Designing an antibody Fv against the Inhibitor I9 domain of subtilisin-like protease 9

Let us begin with a tryptophan. It sits on a helix, the only aromatic residue in a site otherwise rich in charged and polar side chains. That site belongs to our target, the Inhibitor I9 domain of subtilisin-like protease 9 from Arthroderma benhamiae. None of these binders has been made or tested, so every structure and binding effect is a prediction.

Here is the target: SYIVVMKSTISEAEFQTHQAWASKIHRRNLGERDGTLGGLDGLKTTFEFEGLKGYSGAFDKRTIELISRNPAVDYVEVDRVVKL

And here is our starting Fv: VH: QITLKESGPTLVKPTQTLTLTCTFSGFFSFKNLIDVSWIRQPPGKALEWLASIYKDDSKYNNPSLKSRLTVTKDTSKNQVVLTMTNMDPVDTATYYCARISITLAGVYFFDIWGQGTLVTVSS VL: DIQMTQSPSSLSTSVGDRVTITCRASQDIDDELAWYQQKPGKAPKLLIYAASTLQSGVASRFSGSGSGTDFTFTISSLQPEDVATYFCQQSYSDSYTFGQGTKLEIK

Predicted complex (target, then binder):
């Protein structure tokens, strides 16, 4: 699970565009053709407060690599982790 | 105002390893990373993407050439290096490096290209 | 690999004419397509990205359209300096692929 933090300079419209894109590449990378996404739900929860925008989600490594390179993204963190 | 320039040997023998360097320069060339692809074009033929290296050090190679290609970067010198093993006459081509850019909607494209360097593999 | 097929392979027309080049993808690539111009002995130059967005500094006579599998590149009024080879490139997959090119000449 990951937390994605957007750059402070992006607009609400740009944030919505990014969310749509993130959901699209999640589906593209996990082969949703059979109605499964490998148990990964993708984008889960958004947050916005005092100019800080971001979201959490369950993405595979390839998808999060693409998200982290998107110019609207400031940084990505791994949502930490109960030891297996 | 970033510019890219390819450098390396122009003639290699079959089976040798080719090493090409892409050097970045420009107004903002202070250890900043850029995303780079290597692309080649045999004389009179289509362009073929070879490999990409991104700011986060992730790397992708053309599957048809995967084991022959290594791409690395040296941020202290503003350079990306392509190594291609076991060269063959069919690998004769002009080799380009190009900057990868991306839209907010996640669409990639190559907006700045080097001048290219012709590499001839002797038969 | 996603195959990119351009049509025509070559084209000869007159200054001032409208030029149309098509590019077809072997699968749906949304709008993730770029068009490049290449003059002999020179590196490719980006003209259009995301199917229809004109690169900064590129003349307005150049345009692109399409989505899915069928894409069109247009020069509204051909100029002498537009003699070049034009090609499309998909960026939908990490294995970028290019069309074979269309050589444009003036009669």
């Amino acid at each position: 699970s990951y937390i994605v933090v957007m750059k402070s300079t992006i607009s609400e419209a740009e944030f919505q565009t990014h969310q749509a894109w993130a959901s699209k590449i999640h589906r593209r990378n996990l082969g949703e053709r059979d109605g499964t996404l490998g148990g990964l739900d993708g984008l889960k929860t958004t947050f916005e407060f005092e100019g800080l925008k971001g979201y959490s989600g369950a993405f595979d490594k390839r998808t999060i690599e693409l998200i982290s390179r998107n110019p609207a993204v400031d940084y990505v963190e791994v949502d930490r982790v109960v030891k297996l | 105002q970033i510019t890219l320039k390819e450098s390396g040997p122009t003639l290699v023998k079959p089976t040798q390893t080719l090493t090409l360097t892409c050097t970045f320069s420009g107004f903002f060339s202070f250890k900043n990373l850029i995303d780079v692809s290597w692309i080649r074009q045999p004389p009179g033929k289509a362009l073929e993407w070879l490999a990409s290296i991104y700011k986060d050090d992730s790397k992708y190679n053309n599957p048809s050439l995967k084991s022959r290609l290594t791409v690395t970067k040296d941020t202290s010198k503003n350079q990306v290096v392509l190594t291609m093993t076991n060269m063959d006459p069919v690998d004769t081509a002009t080799y380009y490096c190009a900057r990868i850019s991306i839209t907010l909607a996640g669409v990639y494209f190559f907006d700045i290209w080097g001048q290219g360097t012709l590499v001839t593999v002797s038969s | 690999d996603i195959q990119m097929t351009q049509s025509p392979s070559s084209l000869s027309t007159s200054v001032g004419d409208r030029v149309t080049i098509t590019c077809r993808a072997s699968q749906d690539i949304d709008d993730e397509l770029a068009w490049y111009q290449q003059k002999p002995g020179k590196a490719p130059k980006l003209l259009i990205y995301a199917a229809s967005t004109l690169q900064s500094g590129v003349a307005s006579r150049f345009s692109g359209s399409g989505s899915g599998t069928d894409f069109t590149f247009t020069i509204s009024s051909l100029q002498p300096e537009d003699v070049a080879t034009y090609f499309c490139q998909q960026s939908y997959s990490d294995s970028y692929t290019f069309g074979q090119g269309t050589k444009l000449e003036i009669k």

Residues are numbered sequentially along each chain, not by an antibody scheme. In CDR-H3, the backbone of heavy-chain Ala105 hydrogen-bonds to that tryptophan, Trp21, while heavy-chain Ile102 and Leu104 lie against the target's Asn70 to Ala72 loop. CDR-H2 gathers around target Arg69, and acidic light-chain residues meet target Lys24, Arg28 and Arg62. Each candidate is built from, and compared with, the best design so far, which we call the incumbent.

1. Light-chain D30Q and E32Q open the series, and the candidate comes out behind in the prediction. In the incumbent, both of these CDR-L1 acids form salt bridges with target Arg28, and Asp30 also reaches target Lys24. Glutamine can hydrogen-bond but has no charge, which probably explains the loss. The new pose is too uncertain to tell us what the glutamines touch.

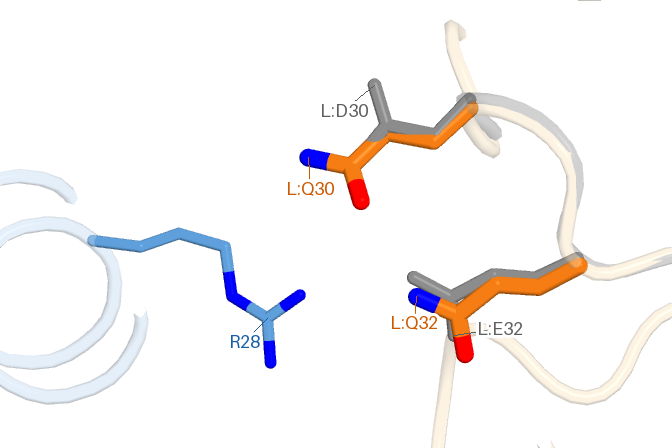
Light-chain D30Q and E32Q near target Arg28, with the old binder laid onto the new pose, old side chains in gray, new ones in orange and the target in blue. The close-ups each come from a single predicted structure, whose polar contacts are dashed; the description keeps to bonds found in a majority of the models.

2. With heavy-chain Y54F, L104S and A105Y, predicted binding is weaker. Tyr54 rests against target Arg69, and Leu104 against target Glu14, Pro71 and Ala72. Phenylalanine keeps the ring, but serine gives up leucine's nonpolar surface, and tyrosine adds bulk near target Trp21. No reliable pose emerges, and we cannot divide the blame.

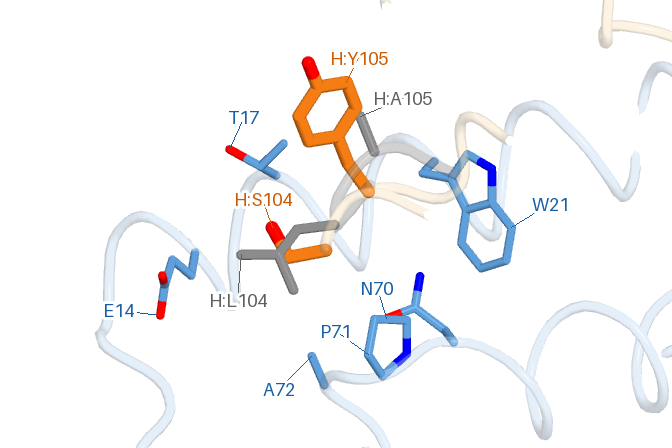
Heavy-chain L104S and A105Y with target Glu14, Trp21, Pro71 and Ala72.

3. Heavy-chain Y54E with G106F ranks lower. Glutamate might seem a natural partner for target Arg69, but it removes the ring that lies against that arginine. Gly106, in CDR-H3, only grazes target Trp21 and Asn70; phenylalanine there may crowd the site or alter the loop, though the unsettled pose cannot confirm this.

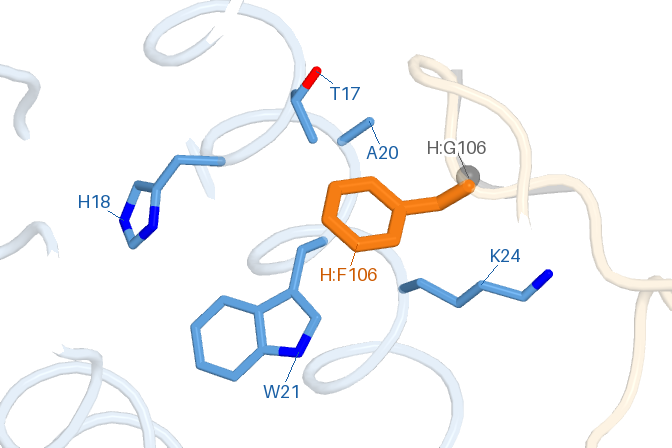
Heavy-chain G106F with target His18, Trp21 and Lys24, the old binder overlaid on the new pose.

4. Next come light-chain D30E and D94Y, and the modelled interface deteriorates. The first mutation keeps the charge that pairs with target Lys24 and Arg28 but lengthens its tether. The second removes the CDR-L3 acid that bridges to target Arg62. Either could matter, and neither new side chain is placed with confidence.

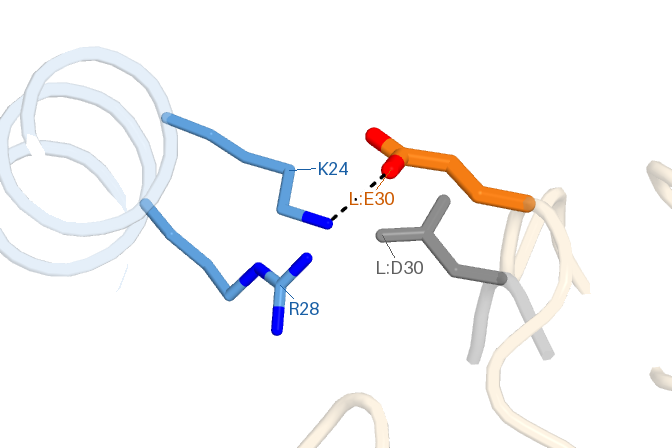
Light-chain D30E beside target Lys24 and Arg28.

5. The candidate with heavy-chain L104M and A105Y is expected to be a weaker binder. Methionine is still hydrophobic, but lacks the branched shape that leucine sets against target Pro71 and Ala72. Tyrosine at 105 is again a suspect, although with paired mutations and a doubtful pose it remains only that.

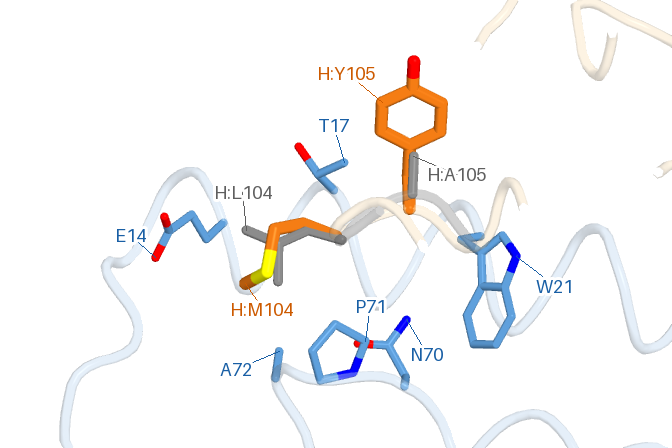
Heavy-chain L104M and A105Y with target Thr17, Trp21, Pro71 and Ala72.

6. Heavy-chain Y54Q and Y108E come out behind in the prediction. Tyr54 loses the ring it offers target Arg69, while Tyr108, a CDR-H3 residue that just brushes target Leu66 and Arg69, becomes an acid. The new contacts are uncertain, but polar groups may be poor substitutes for aromatic surface around this arginine.

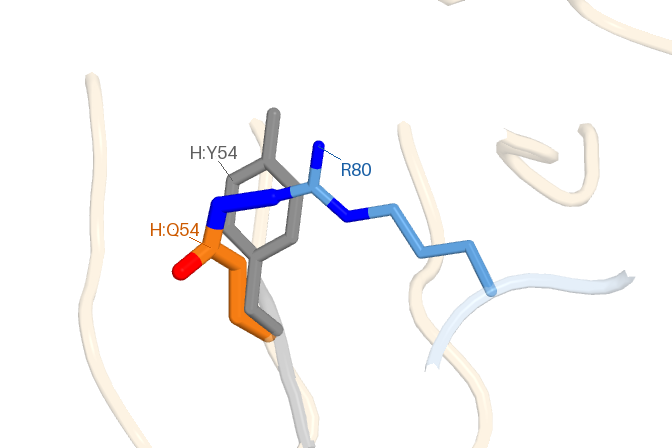
Heavy-chain Y54Q with target Arg80, the old binder superimposed on the new pose.

7. For heavy-chain S58R, Y60D and I102S, predicted binding is weaker. In CDR-H2, Ser58 hydrogen-bonds to target Arg69, and Tyr60 to target Arg62, Glu65 and Arg69. The new arginine may be repelled there, aspartate lacks tyrosine's reach, and serine offers target Pro71 less nonpolar surface than isoleucine. Without a trustworthy pose, all three explanations stay open.

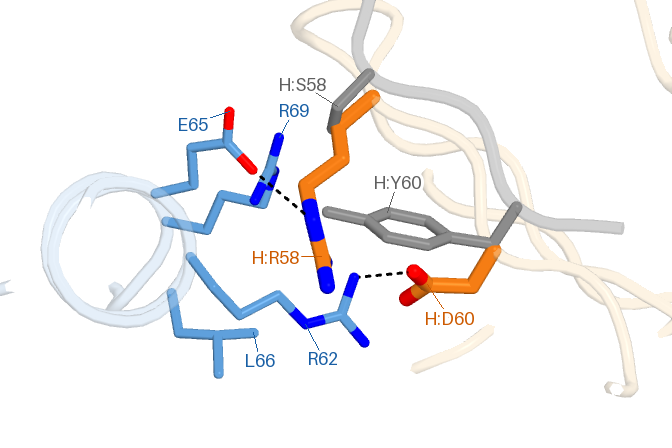
Heavy-chain S58R and Y60D with target Arg62, Glu65, Leu66 and Arg69.

8. Now take heavy-chain I102V and A105M: the modelled interface improves greatly. Valine, though smaller, still rests on target Pro71. Methionine keeps the backbone hydrogen bond to target Trp21 and adds packing against both that residue and target Thr17, a helical turn away. A flexible, sulfur-containing chain suits an indole ring, so this is a plausible source of the gain, though the two mutations are not separated. Both pass into the new incumbent.

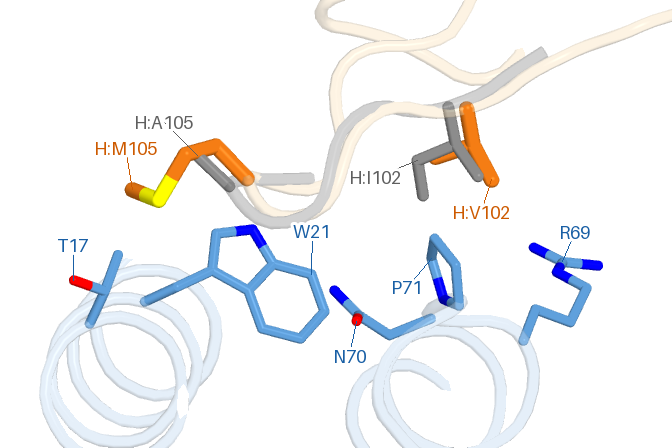
Heavy-chain A105M and I102V with target Thr17, Trp21 and Pro71.

9. Heavy-chain Y54E and M105Y, together with light-chain D30Q, rank far lower. They replace the ring against target Arg69, the methionine against target Thr17 and Trp21, and the charge paired with target Lys24. Disturbing all these regions at once may be why no dependable pose is found.

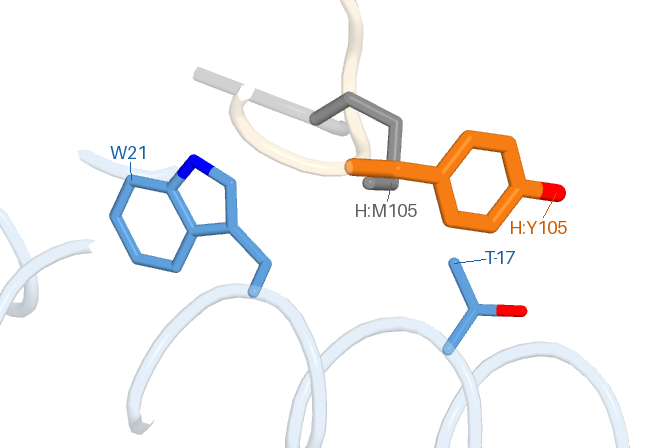
Heavy-chain M105Y beside target Thr17 and Trp21.

10. With heavy-chain L104V and M105Y, we expect a much weaker binder. Valine may be too short to span target Glu14, Pro71 and Ala72 as leucine does, and a rigid tyrosine ring may not settle beside target Trp21 as methionine can. Both ideas rest on the old contacts, since the new arrangement is unresolved.

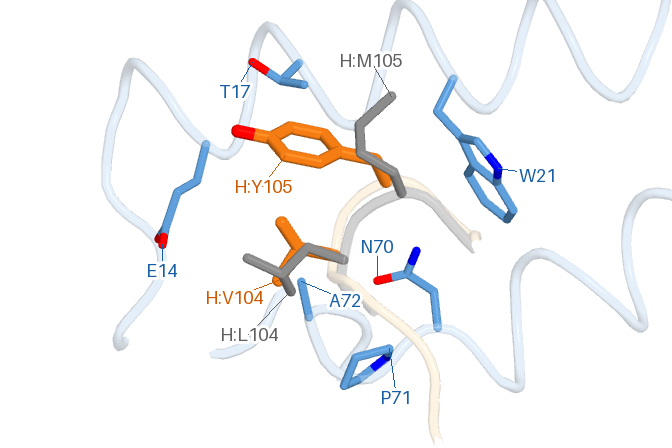
Heavy-chain L104V and M105Y with target Glu14, Thr17, Trp21 and Pro71.

11. Heavy-chain F28S and light-chain S93N leave predicted binding about the same. Heavy-chain position 28, in CDR-H1, has no lasting target contact either way. In the light chain, Asn93 gains a hydrogen bond to the target's Glu32, Tyr92 bonds to target Arg28 and Glu32, and Asp94 bridges to target Arg69. Meanwhile heavy-chain Ser58 loses its hydrogen bond to target Arg69, and heavy-chain Tyr60 those to target Arg62 and Glu65. Gains and losses appear to cancel, and the incumbent stays.

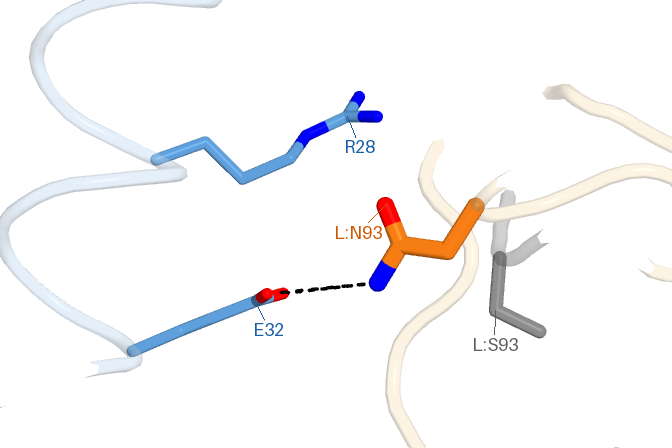
Light-chain S93N with target Arg28 and Glu32.

12. When heavy-chain G106L joins light-chain E32W, the modelled interface deteriorates sharply. The glycine that skims target Trp21 and Asn70 acquires a bulky side chain, and the glutamate bridging to target Arg28 loses its charge. Tryptophan can stack on arginine in principle, but we have no credible pose to suggest that it does here.

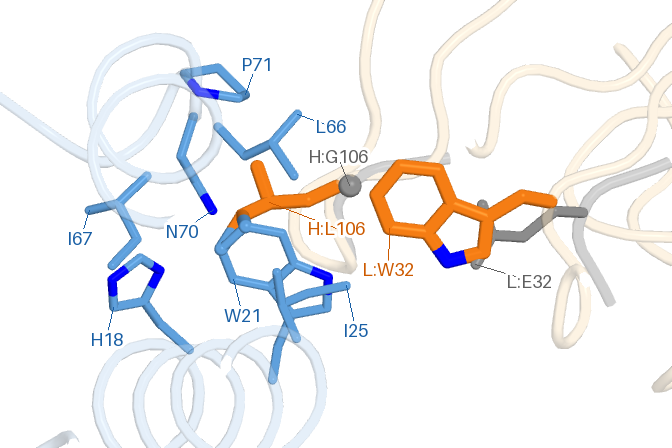
Heavy-chain G106L and light-chain E32W with target Trp21, Ile25, Leu66 and Asn70.

13. Heavy-chain Y54W and G106S plus light-chain Y92W come out far behind in the prediction. The two tyrosines lie against target Arg69 and Arg28 respectively, and larger rings may not fit in their place. Even serine could restrict a backbone shape that glycine allows. The pose is ambiguous, so these remain inferences.

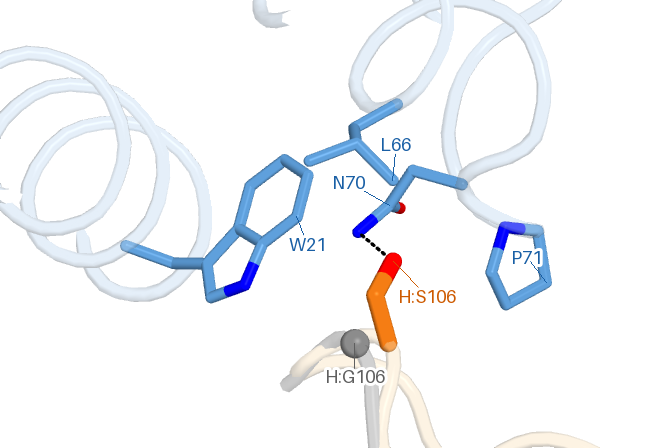
Heavy-chain G106S with target Trp21, Leu66, Asn70 and Pro71.

14. For heavy-chain D56Q and L104H with light-chain D30Q, predicted binding is much weaker. Heavy-chain Asp56, in CDR-H2, makes only glancing contact with target Ser68 and Arg69 in this incumbent. The larger costs may be putting polar histidine where leucine covers target Pro71 and Ala72, and losing the salt bridge to target Lys24. The new contacts cannot be assigned.

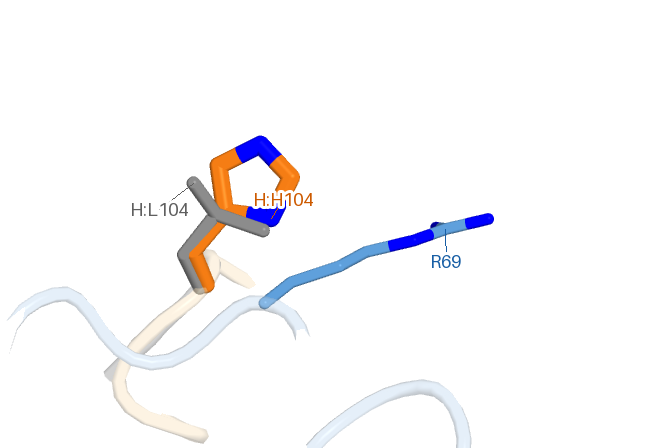
Heavy-chain L104H with target Arg69, the old binder overlaid on the new pose.

15. Heavy-chain L33G with S58G ranks far higher. Position 33, in CDR-H1, has no persistent contact with the target before or after. Position 58 gives up its hydrogen bond to target Arg69 and now hardly reaches it. The contacts do not explain this gain; perhaps glycine lets the loops settle differently. Both mutations are carried forward.

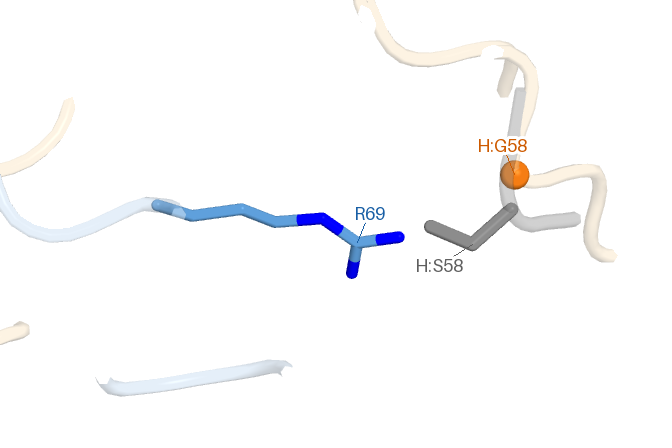
Heavy-chain S58G beside target Arg69.

16. The candidate carrying heavy-chain V102S, M105Y and Y108S is expected to be a far weaker binder. Serines replace the valine on target Pro71 and the tyrosine near target Leu66, probably thinning the hydrophobic face of CDR-H3, and the methionine on target Trp21 goes too. No clear pose results. Every candidate with tyrosine at 105 has fallen behind, though always with other mutations present.

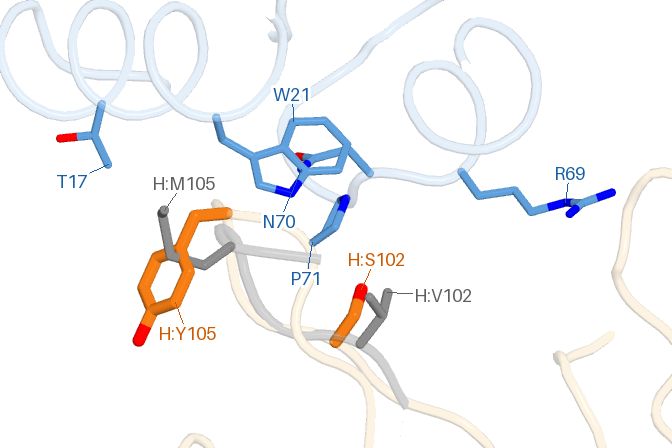
Heavy-chain M105Y and V102S with target Thr17, Trp21 and Pro71.

17. Heavy-chain F28S and S29P, with light-chain Y96W, come out slightly ahead in the prediction. None of these CDR-H1 and CDR-L3 positions holds a steady target contact in either design, so the contacts offer no explanation. Proline might stiffen its loop, or tryptophan might adjust packing within the Fv. All three enter the incumbent.

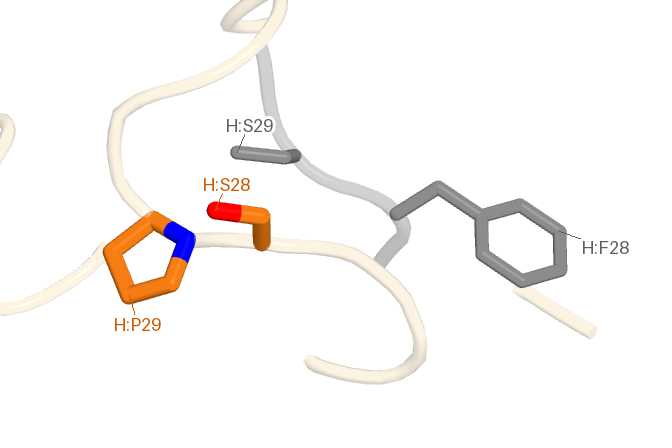
Heavy-chain F28S and S29P, the old binder laid onto the new pose, with no target residue near enough to draw.

18. With heavy-chain Y60W, T103L and G106E, the modelled interface deteriorates severely. Tyr60 hydrogen-bonds to target Glu65 and Arg69 and leans on the latter, and tryptophan lacks its hydroxyl. In CDR-H3, Thr103 lightly touches target Asn70 and Pro71, and Gly106 target Trp21 and Asn70. Added bulk and charge may be hard to accommodate there, but the pose is too uncertain to say.

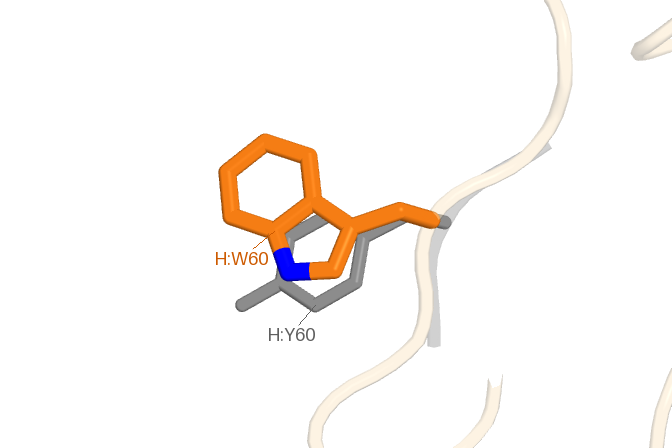
Heavy-chain Y60W, the old binder superimposed on the new pose, with no target residue within drawing range.

The best design overall is candidate 17, which ranks far higher than the start and has a confidently predicted interface. It carries heavy-chain F28S, S29P, L33G, S58G, I102V and A105M, along with light-chain Y96W.

Here is its sequence: VH: QITLKESGPTLVKPTQTLTLTCTFSGFSPFKNGIDVSWIRQPPGKALEWLASIYKDDGKYNNPSLKSRLTVTKDTSKNQVVLTMTNMDPVDTATYYCARISVTLMGVYFFDIWGQGTLVTVSS VL: DIQMTQSPSSLSTSVGDRVTITCRASQDIDDELAWYQQKPGKAPKLLIYAASTLQSGVASRFSGSGSGTDFTFTISSLQPEDVATYFCQQSYSDSWTFGQGTKLEIK

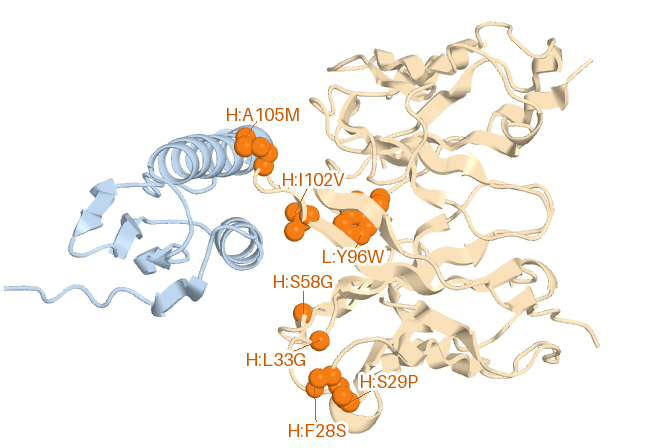
The whole final complex, with the target in pale blue, the binder in pale orange and side chains that differ from the start as orange spheres.

So what does this target want? The predictions favor aliphatic side chains in CDR-H3: heavy-chain Val102 on target Pro71, heavy-chain Leu104 on target Pro71 and Ala72, and heavy-chain Met105 against target Thr17 and Trp21. Backbone hydrogen bonds to target Asn70 and Trp21 accompany that packing.

Around this patch, they favor acids and tyrosines facing the target's basic residues. Heavy-chain Tyr54, Asp56 and Tyr60 surround target Arg69, with Tyr60 also bonding to target Glu65. Light-chain Asp30, Glu32 and Tyr92 engage target Arg28, with Asp30 also reaching target Lys24, and light-chain Asp94 pairs with target Arg62. Positions with little or no contact deserve attention too, since the glycines at heavy-chain 33 and 58 together bring a large predicted gain.

The predictions disfavor candidates that neutralize the light-chain acids, replace the contacting tyrosines or heavy-chain Leu104, put tyrosine at heavy-chain 105, or give heavy-chain Gly106 a side chain. Because every candidate combines mutations, these are patterns across designs, and no single substitution has been judged alone.